# Fitting a nanobody to a DUF2313 protein

How can one binder suit a surface where greasy tryptophans and methionines lie among charged side chains? This site on a DUF2313 domain-containing protein from Eubacteriales poses that problem: nonpolar groups favor burial, while charges need water or a partner. All structures and outcomes here are computed, and none is measured.

Target sequence: MQYNGMTPPFELISFEDMKKKQAEQYFVWYIDTIEQRIQNLEKYINLTGTRMVLDKTPNSLIELWDWFSNHIEVCTKDEQELMLELTMRPDWIKAHIMSDRRKLSLNTIMIAVDISAYFGEVFIKNNPNIYWGYLSKPKKLHGVNRPRLLGFAGDMSVYPYGRVEMCIWKTIETVDNMHLFNMYQVCLKMI

Starting nanobody: QVQLQESGGGLVQAGGSLRLSCAASGRTFSKYAIGWFRQAPGKEREFVATVSGDGSSTVYADFVKGRFTLSRDNAKNMVYLQMNSLKPEDTAVYYCGAIDWYFGFLDPNDYEYWGQGTQVTVSS

A model of the two together, with the target as the first chain:
């Protein structure tokens, strides 16, 4: 069963290329759709035969990850994708890119994006000084112009999709329903 | 989980050298990539250098080009940043960060654990 991720009603360009107004437009849309994303995610999980209530408690991250661990799909990069990545990346990482051609399926990515919205909402509900925002600099920032959690010590921030993606690759190495909850606790130490 | 502590900072004349250490405690230090970052007052924390968990891959920021050398001793749970030919613009608090991943990232916001930092001051 395909997961239907949300698509903005406006043209979406590469995040790295967004101007100020484009980044703001995307951010406002993202904030306005967070609750719908969580409802879509909960509904999808229940249709797979798993009873799930996404109540924004930290413990819910454990049950969510237990479910998601069985829905991770890994693909292989085709030649065009590989060549594009090699063009975009510095020389020092190219040997590793050539040695590991795995990627996440689009379906996995779309679920992970909405899990990341949920992760952010769990964090904010339980840590009131943390809030959604985005950063446009530096241009090479991981998750530049994408929604992220702000308000951490030392002007640090958390890019929730990046953290969820790390948990996916950890799960591929070793299955553990605690991966996302442990990531939540790692991020707490940054406050 | 890992705990990190930097040491080796201090005051040094331009052209001088310092060796920073990042001591780790906790389990399985070798699974963590380690990154060095620095932060001058009023500036963002910026990438200096990173080393993979097994020590086989190191990456340096362009501005340190040939002046800094990063090394790793997993038997002692230590990472060392040898800083030579220091310049006044190298003045900053230096932090080591750890991430449970094959490579260090250039973005400090991706790191999971941090030390408290060590001050490096380079005078003219």
């Amino acid at each position: 069963m395909q997961y239907n991720g949300m698509t903005p009603p406006f043209e979406l360009i590469s995040f790295e290329d967004m101007k100020k107004k484009q980044a703001e437009q995307y951010f406002v849309w993202y904030i306005d759709t967070i609750e719908q994303r969580i409802q879509n995610l909960e509904k999808y999980i229940n249709l797979t035969g798993t009873r799930m209530v996404l109540d924004k408690t930290p413990n819910s991250l454990i049950e969510l990850w237990d479910w998601f661990s069985n829905h991770i799909e890994v693909c292989t990069k085709d030649e065009q994708e590989l060549m594009l990545e090699l063009t975009m990346r510095p020389d020092w990482i190219k040997a590793h890119i050539m040695s590991d051609r795995r990627k996440l399926s689009l379906n996995t990515i779309m679920i992970a994006v909405d899990i990341s919205a949920y992760f952010g909402e769990v964090f904010i509900k339980n840590n009131p000084n943390i809030y959604w925002g985005y950063l446009s600099k530096p241009k090479k920032l991981h998750g530049v112009n994408r929604p992220r959690l702000l308000g951490f010590a030392g002007d640090m921030s958390v890019y929730p999709y990046g953290r969820v993606e790390m948990c996916i690759w950890k799960t591929i190495e070793t299955v553990d329903n605690m991966h996302l909850f442990n990531m939540y606790q790692v991020c707490l130490k940054m406050i | 989980q890992v705990q990190l502590q930097e040491s080796g900072g201090g005051l040094v004349q331009a052209g001088g050298s310092l060796r920073l250490s990042c001591a780790a405690s906790g389990r399985t230090f070798s699974k963590y990539a380690i990154g060095w970052f620095r932060q001058a007052p009023g500036k963002e924390r910026e990438f200096v250098a990173t080393v993979s968990g097994d020590g086989s891959s190191t990456v340096y920021a362009d501005f340190v080009k040939g002046r800094f050398t990063l090394s790793r001793d997993n038997a002692k749970n230590m990472v060392y940043l040898q800083m030579n030919s220091l310049k006044p613009e190298d003045t900053a608090v230096y932090y080591c960060g750890a991430i449970d991943w094959y490579f260090g990232f250039l973005d400090p916001n991706d790191y999971e654990y941090w030390g408290q930092g060590t001050q490096v001051t380079v005078s003219s």

Numbering runs sequentially along each chain, without an antibody scheme. The binder's loops are CDR1, CDR2 and CDR3. Each step alters the best binder so far, called the reference.

1. In CDR3, Ile99 rests against target Met166 and Trp101 against target Trp169. Is swapping isoleucine 99 to tyrosine and tryptophan 101 to phenylalanine worth pursuing? No, predicted binding is far worse, and no reliable placement emerges. A ring at 99 may crowd the loop, but either swap could be responsible.

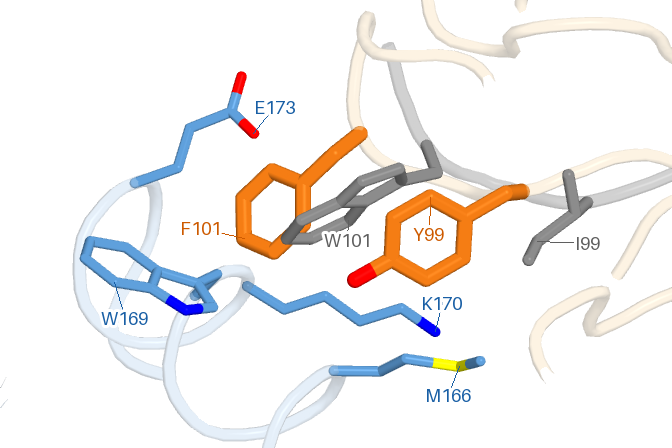
Isoleucine 99 to tyrosine and tryptophan 101 to phenylalanine, with old side chains gray, new ones orange, and target residues including Met166 and Trp169 blue. The close-ups each come from a single predicted structure, whose polar contacts are dashed; only those that persist from model to model count as bonds in the text.

2. The binder's Asp100, in CDR3, forms a salt bridge with target Lys170. Is aspartate 100 to glutamine a neutral change? No, it is predicted to help, and becomes the reference. Gln100 only grazes Lys170, but the binder shifts, pairing its Lys31 with target Glu173 and its Tyr102 with target His96. These gains may outweigh the lost bridge and packing.

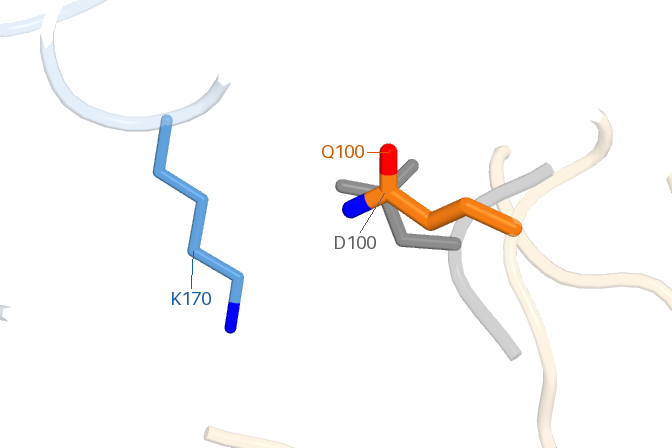
Aspartate 100 to glutamine near target Lys170, with the old binder laid onto the new pose.

3. In CDR3, Phe103 touches target His142 and Met166, while Asn109 hydrogen-bonds to target Ser157. With phenylalanine 103 to tyrosine and asparagine 109 to aspartate, does the nanobody bind more or less avidly? Far less avidly, by prediction. Those contacts persist and Asp109 adds a salt bridge to target Arg148, so the contacts leave the drop unexplained.

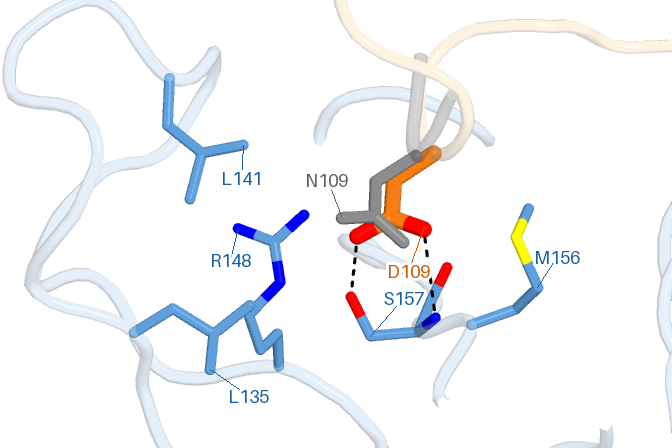
Asparagine 109 to aspartate near target Arg148 and Ser157.

4. Tyr32, in CDR1, just brushes target Lys170. What does tyrosine 32 to isoleucine do to binding? It greatly impairs predicted binding and leaves the placement uncertain. The ring may support the binder's own loops in a way a branched side chain cannot.

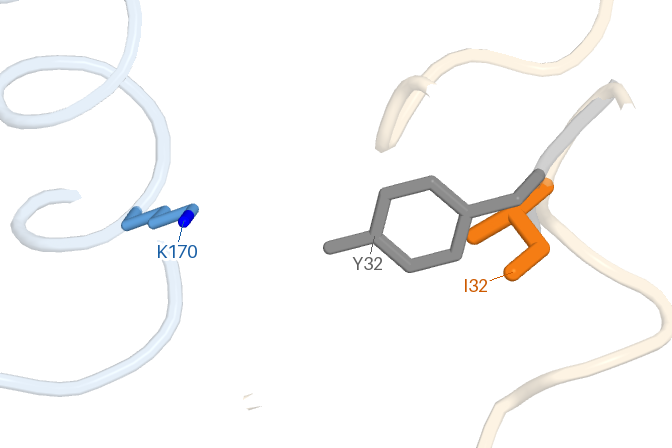
Tyrosine 32 to isoleucine near target Lys170, laid onto the earlier pose.

5. Phe105, in CDR3, lies against target Trp92. Could phenylalanine 105 to tyrosine give a tighter hold? Yes, a far tighter predicted hold, making this the reference. Tyr105 keeps Trp92 and reaches target His96, while binder Asp107 gains a hydrogen bond to the backbone of target His142. A hydroxyl-bearing ring plausibly suits this partly polar patch.

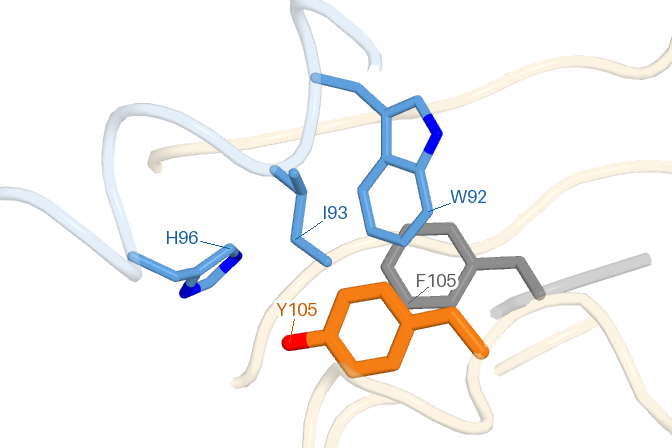
Phenylalanine 105 to tyrosine near target Trp92 and His96.

6. In CDR3, Asn109 hydrogen-bonds to target Ser157 and Arg163, and Glu112 pairs with target Lys170 and touches Met183. Would asparagine 109 to valine with glutamate 112 to tryptophan make a stronger partner? No, a far weaker one is predicted, with no dependable pose. Nonpolar replacements probably forfeit the side-chain hydrogen bond and salt bridge.

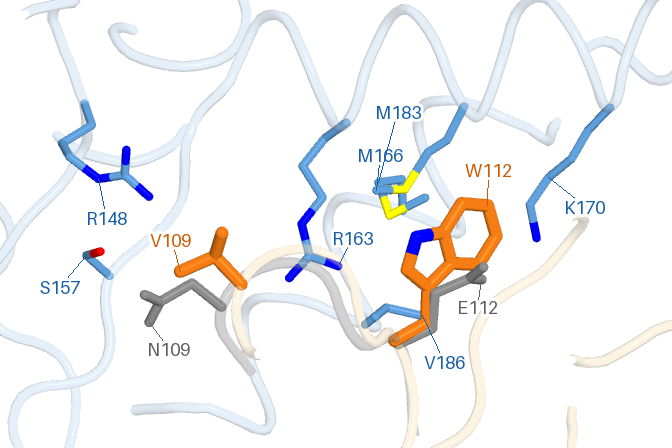
Asparagine 109 to valine and glutamate 112 to tryptophan near target Ser157 and Lys170, laid onto the earlier pose.

7. Binder Asn109 both nestles against target Ser157 and bonds to its backbone. Is asparagine 109 to serine worth pursuing? No, modelled binding is worse. Ser109 hydrogen-bonds to target Arg148 but loses Ser157, suggesting that it is too short to do the amide's job.

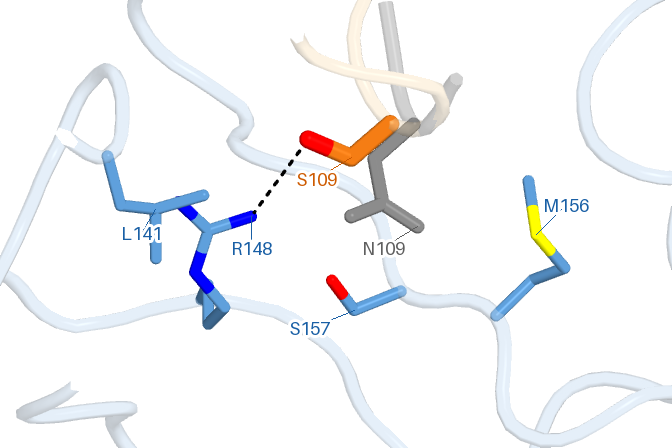
Asparagine 109 to serine near target Arg148 and Ser157.

8. Ser52, in CDR2, skims target His96. Is serine 52 to tyrosine neutral for binding? No, it is predicted to be detrimental. Tyr52 settles on target Trp92, while binder Tyr105 leaves that residue for target His142. The added ring may compete for an occupied surface.

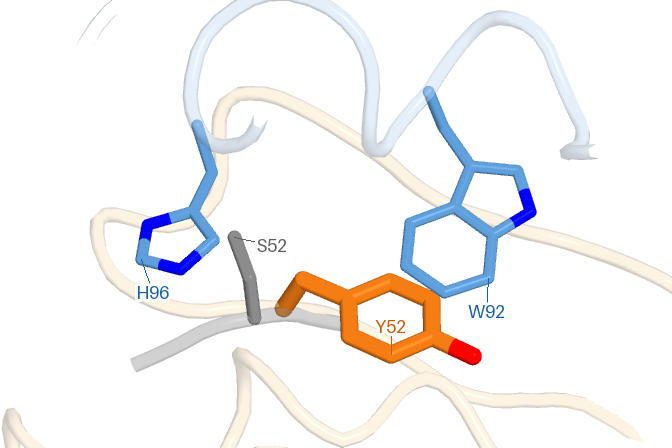
Serine 52 to tyrosine near target Trp92 and His96.

9. In CDR3, Trp101 scarcely meets target Trp169, and Tyr102 covers target Ile93 and His96. With tryptophan 101 to threonine and tyrosine 102 to arginine, is binding more or less avid? More avid, by prediction, and both swaps enter the reference. In a shifted pose, Thr101 meets His96. Binder Arg102 lies along Trp169 and forms a salt bridge with target Asp100, which may offset repulsion from the target's own Arg102. Neither swap can be credited alone.

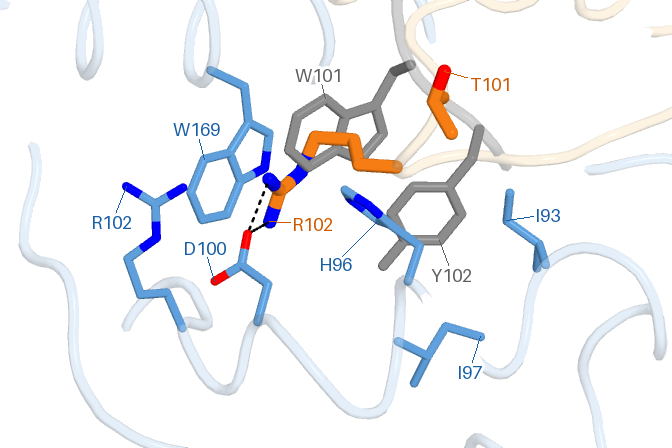
Tryptophan 101 to threonine and tyrosine 102 to arginine near target His96, Asp100 and Trp169.

10. Leu106, in CDR3, leans on target Trp92. How does leucine 106 to lysine affect binding? It impairs it in the model. Lys106 finds no lasting partner, and binder Phe103 and Gly104 lose backbone hydrogen bonds. The charged tip probably prefers water, unsettling the loop.

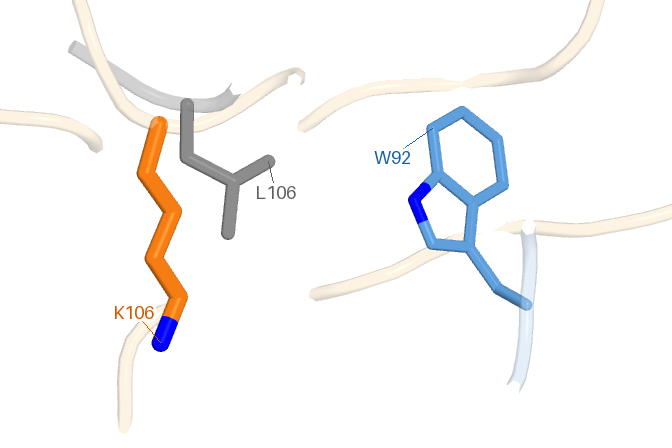
Leucine 106 to lysine near target Trp92.

11. Thr50, in CDR2, touches target Trp92, while binder Arg102 engages target Arg89, Asp100 and Trp169. Could threonine 50 to phenylalanine with arginine 102 to tyrosine tighten the hold? No, the predicted hold is far looser. Both rings meet Trp92, the pose shifts, and the salt bridge disappears. Crowding, lost charge pairing or both may be responsible.

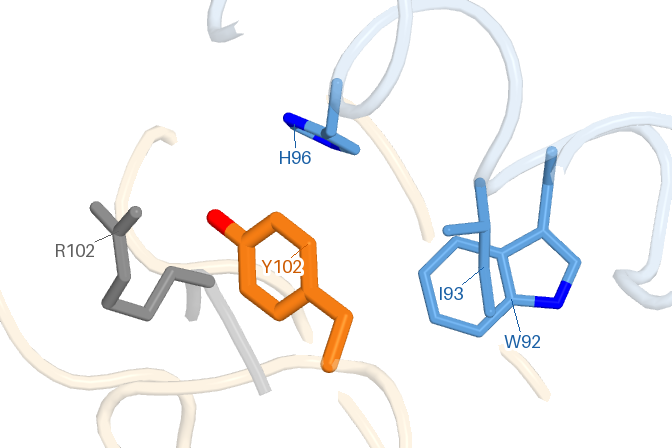
Arginine 102 to tyrosine near target Trp92, Ile93 and His96, with the old binder laid onto the new pose.

12. Lys31, in CDR1, now only grazes target Glu173, and Val59, in CDR2, touches target Trp92. Would lysine 31 to histidine with valine 59 to isoleucine make a stronger partner? No, a roughly equivalent one is predicted, so the reference stays. Contacts are unchanged, and isoleucine presumably offers much the same greasy surface as valine.

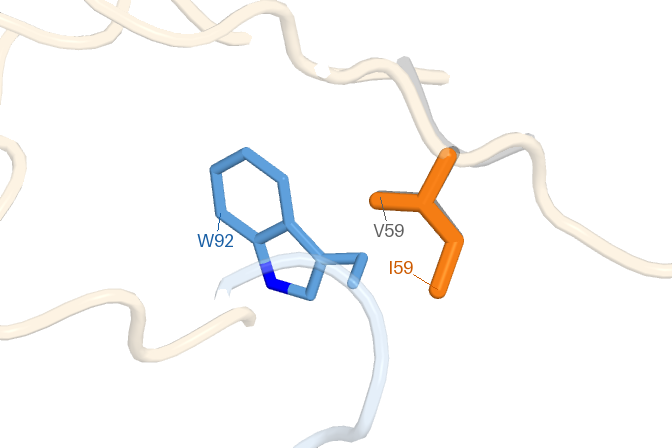
Valine 59 to isoleucine near target Trp92.

13. Binder Glu112 lies against target Met166 and Met183, pairs with Lys170, and bonds through its backbone to Arg163. Is glutamate 112 to aspartate worth pursuing? No, predicted binding is far worse, with no trustworthy placement. Since the charge is preserved, glutamate's extra carbon probably supplies necessary reach and packing.

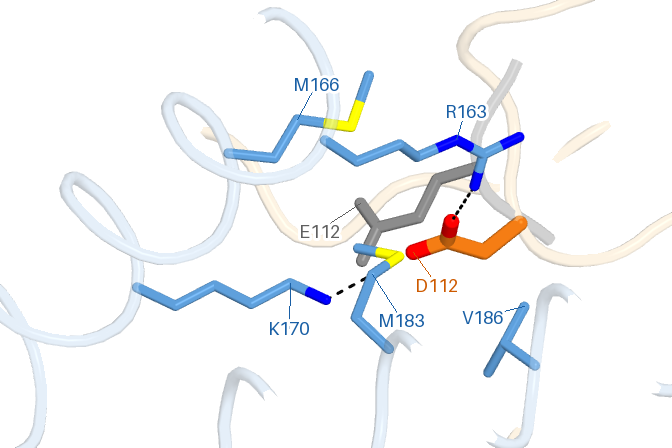
Glutamate 112 to aspartate near target Met166, Lys170 and Met183.

14. Ser57, in CDR2, hydrogen-bonds to the backbone of target Trp92, and Tyr111, in CDR3, uses its own backbone to bond to target Arg163. Is serine 57 to valine with tyrosine 111 to tryptophan neutral? Yes, about neutral by prediction, and neither is kept. Trp111 retains its bond, while Val57 touches Trp92 without one. New contacts elsewhere may compensate.

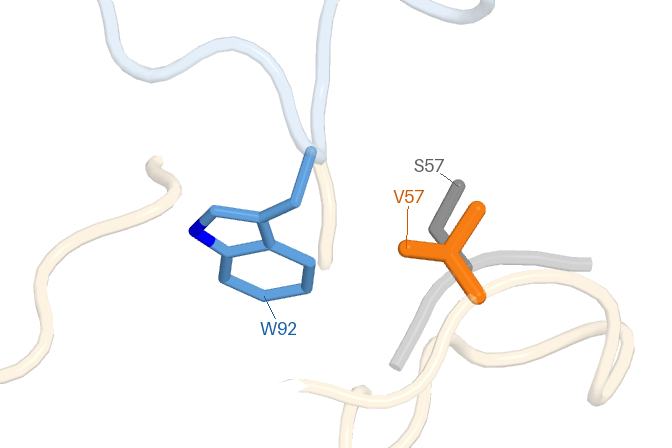
Serine 57 to valine near target Trp92.

15. Gly104, in CDR3, makes a backbone hydrogen bond to target Trp92. Does glycine 104 to asparagine make binding more or less avid? About equally avid in the model, so the reference stands. Asn104 merely brushes target Arg89, but gains such as binder Ser52 against Trp92 may balance the losses.

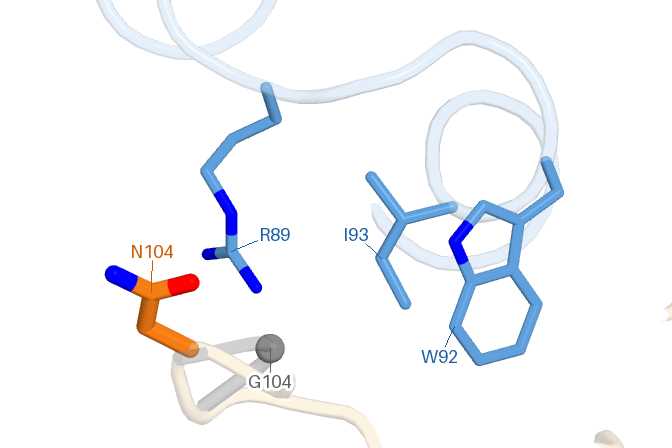
Glycine 104 to asparagine near target Arg89 and Trp92.

16. Binder Arg102 pairs with target Asp100, and binder Leu106 rests on target Trp92. What do arginine 102 to lysine and leucine 106 to tyrosine do together? They severely impair predicted binding. Lys102 touches target His96 and Trp169 but lacks the salt bridge, and Tyr106 meets target Lys140 in place of Trp92. Either loss could matter.

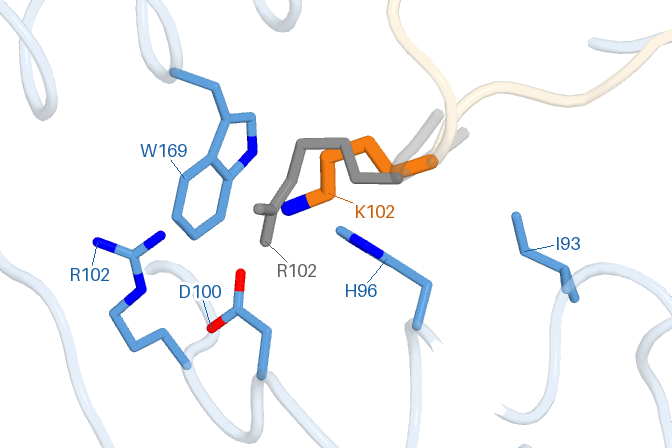
Arginine 102 to lysine near target His96, Asp100 and Trp169.

The best design is the reference from step 9, predicted to bind far better than the start. It carries Gln100, Thr101, Arg102 and Tyr105, all in CDR3.

Final nanobody: QVQLQESGGGLVQAGGSLRLSCAASGRTFSKYAIGWFRQAPGKEREFVATVSGDGSSTVYADFVKGRFTLSRDNAKNMVYLQMNSLKPEDTAVYYCGAIQTRFGYLDPNDYEYWGQGTQVTVSS

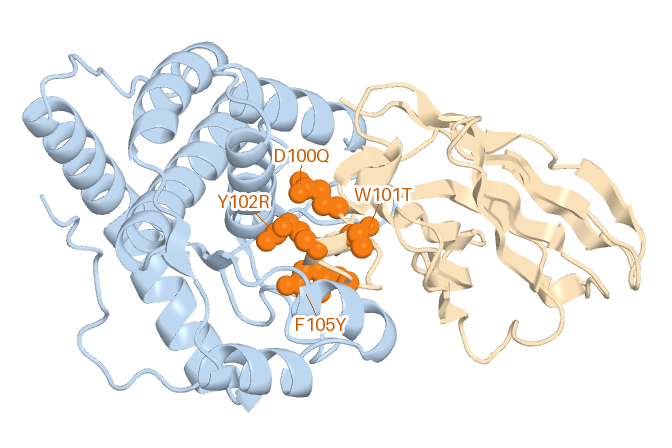
The final complex, with the target pale blue, the binder pale orange, and side chains that differ from the start as orange spheres.

The predictions favor an interface carried mainly by CDR3. They prefer neutral glutamine at 100, which bonds to the backbone of target Met166, and small threonine at 101 together with arginine at 102, which reaches target Asp100. Tyrosine suits 105, where it ends up offering target His142 both packing and a hydrogen bond. Position 109 favors asparagine's amide beside target Ser157, and 112 an acid long enough to reach target Lys170.

Nonpolar contacts complete the modelled fit: binder Phe103 lies on target Met166 and Trp169, framework Trp114 on target Met156, and binder Leu106 joins modest CDR2 side chains around target Trp92. The predictions argue against adding rings at binder positions 50 and 52, though only 52 is tested alone. They also disfavor a positive charge at 106, shorter side chains at 109 or 112, and trading the binder's Tyr32 for isoleucine, however little that ring touches the target.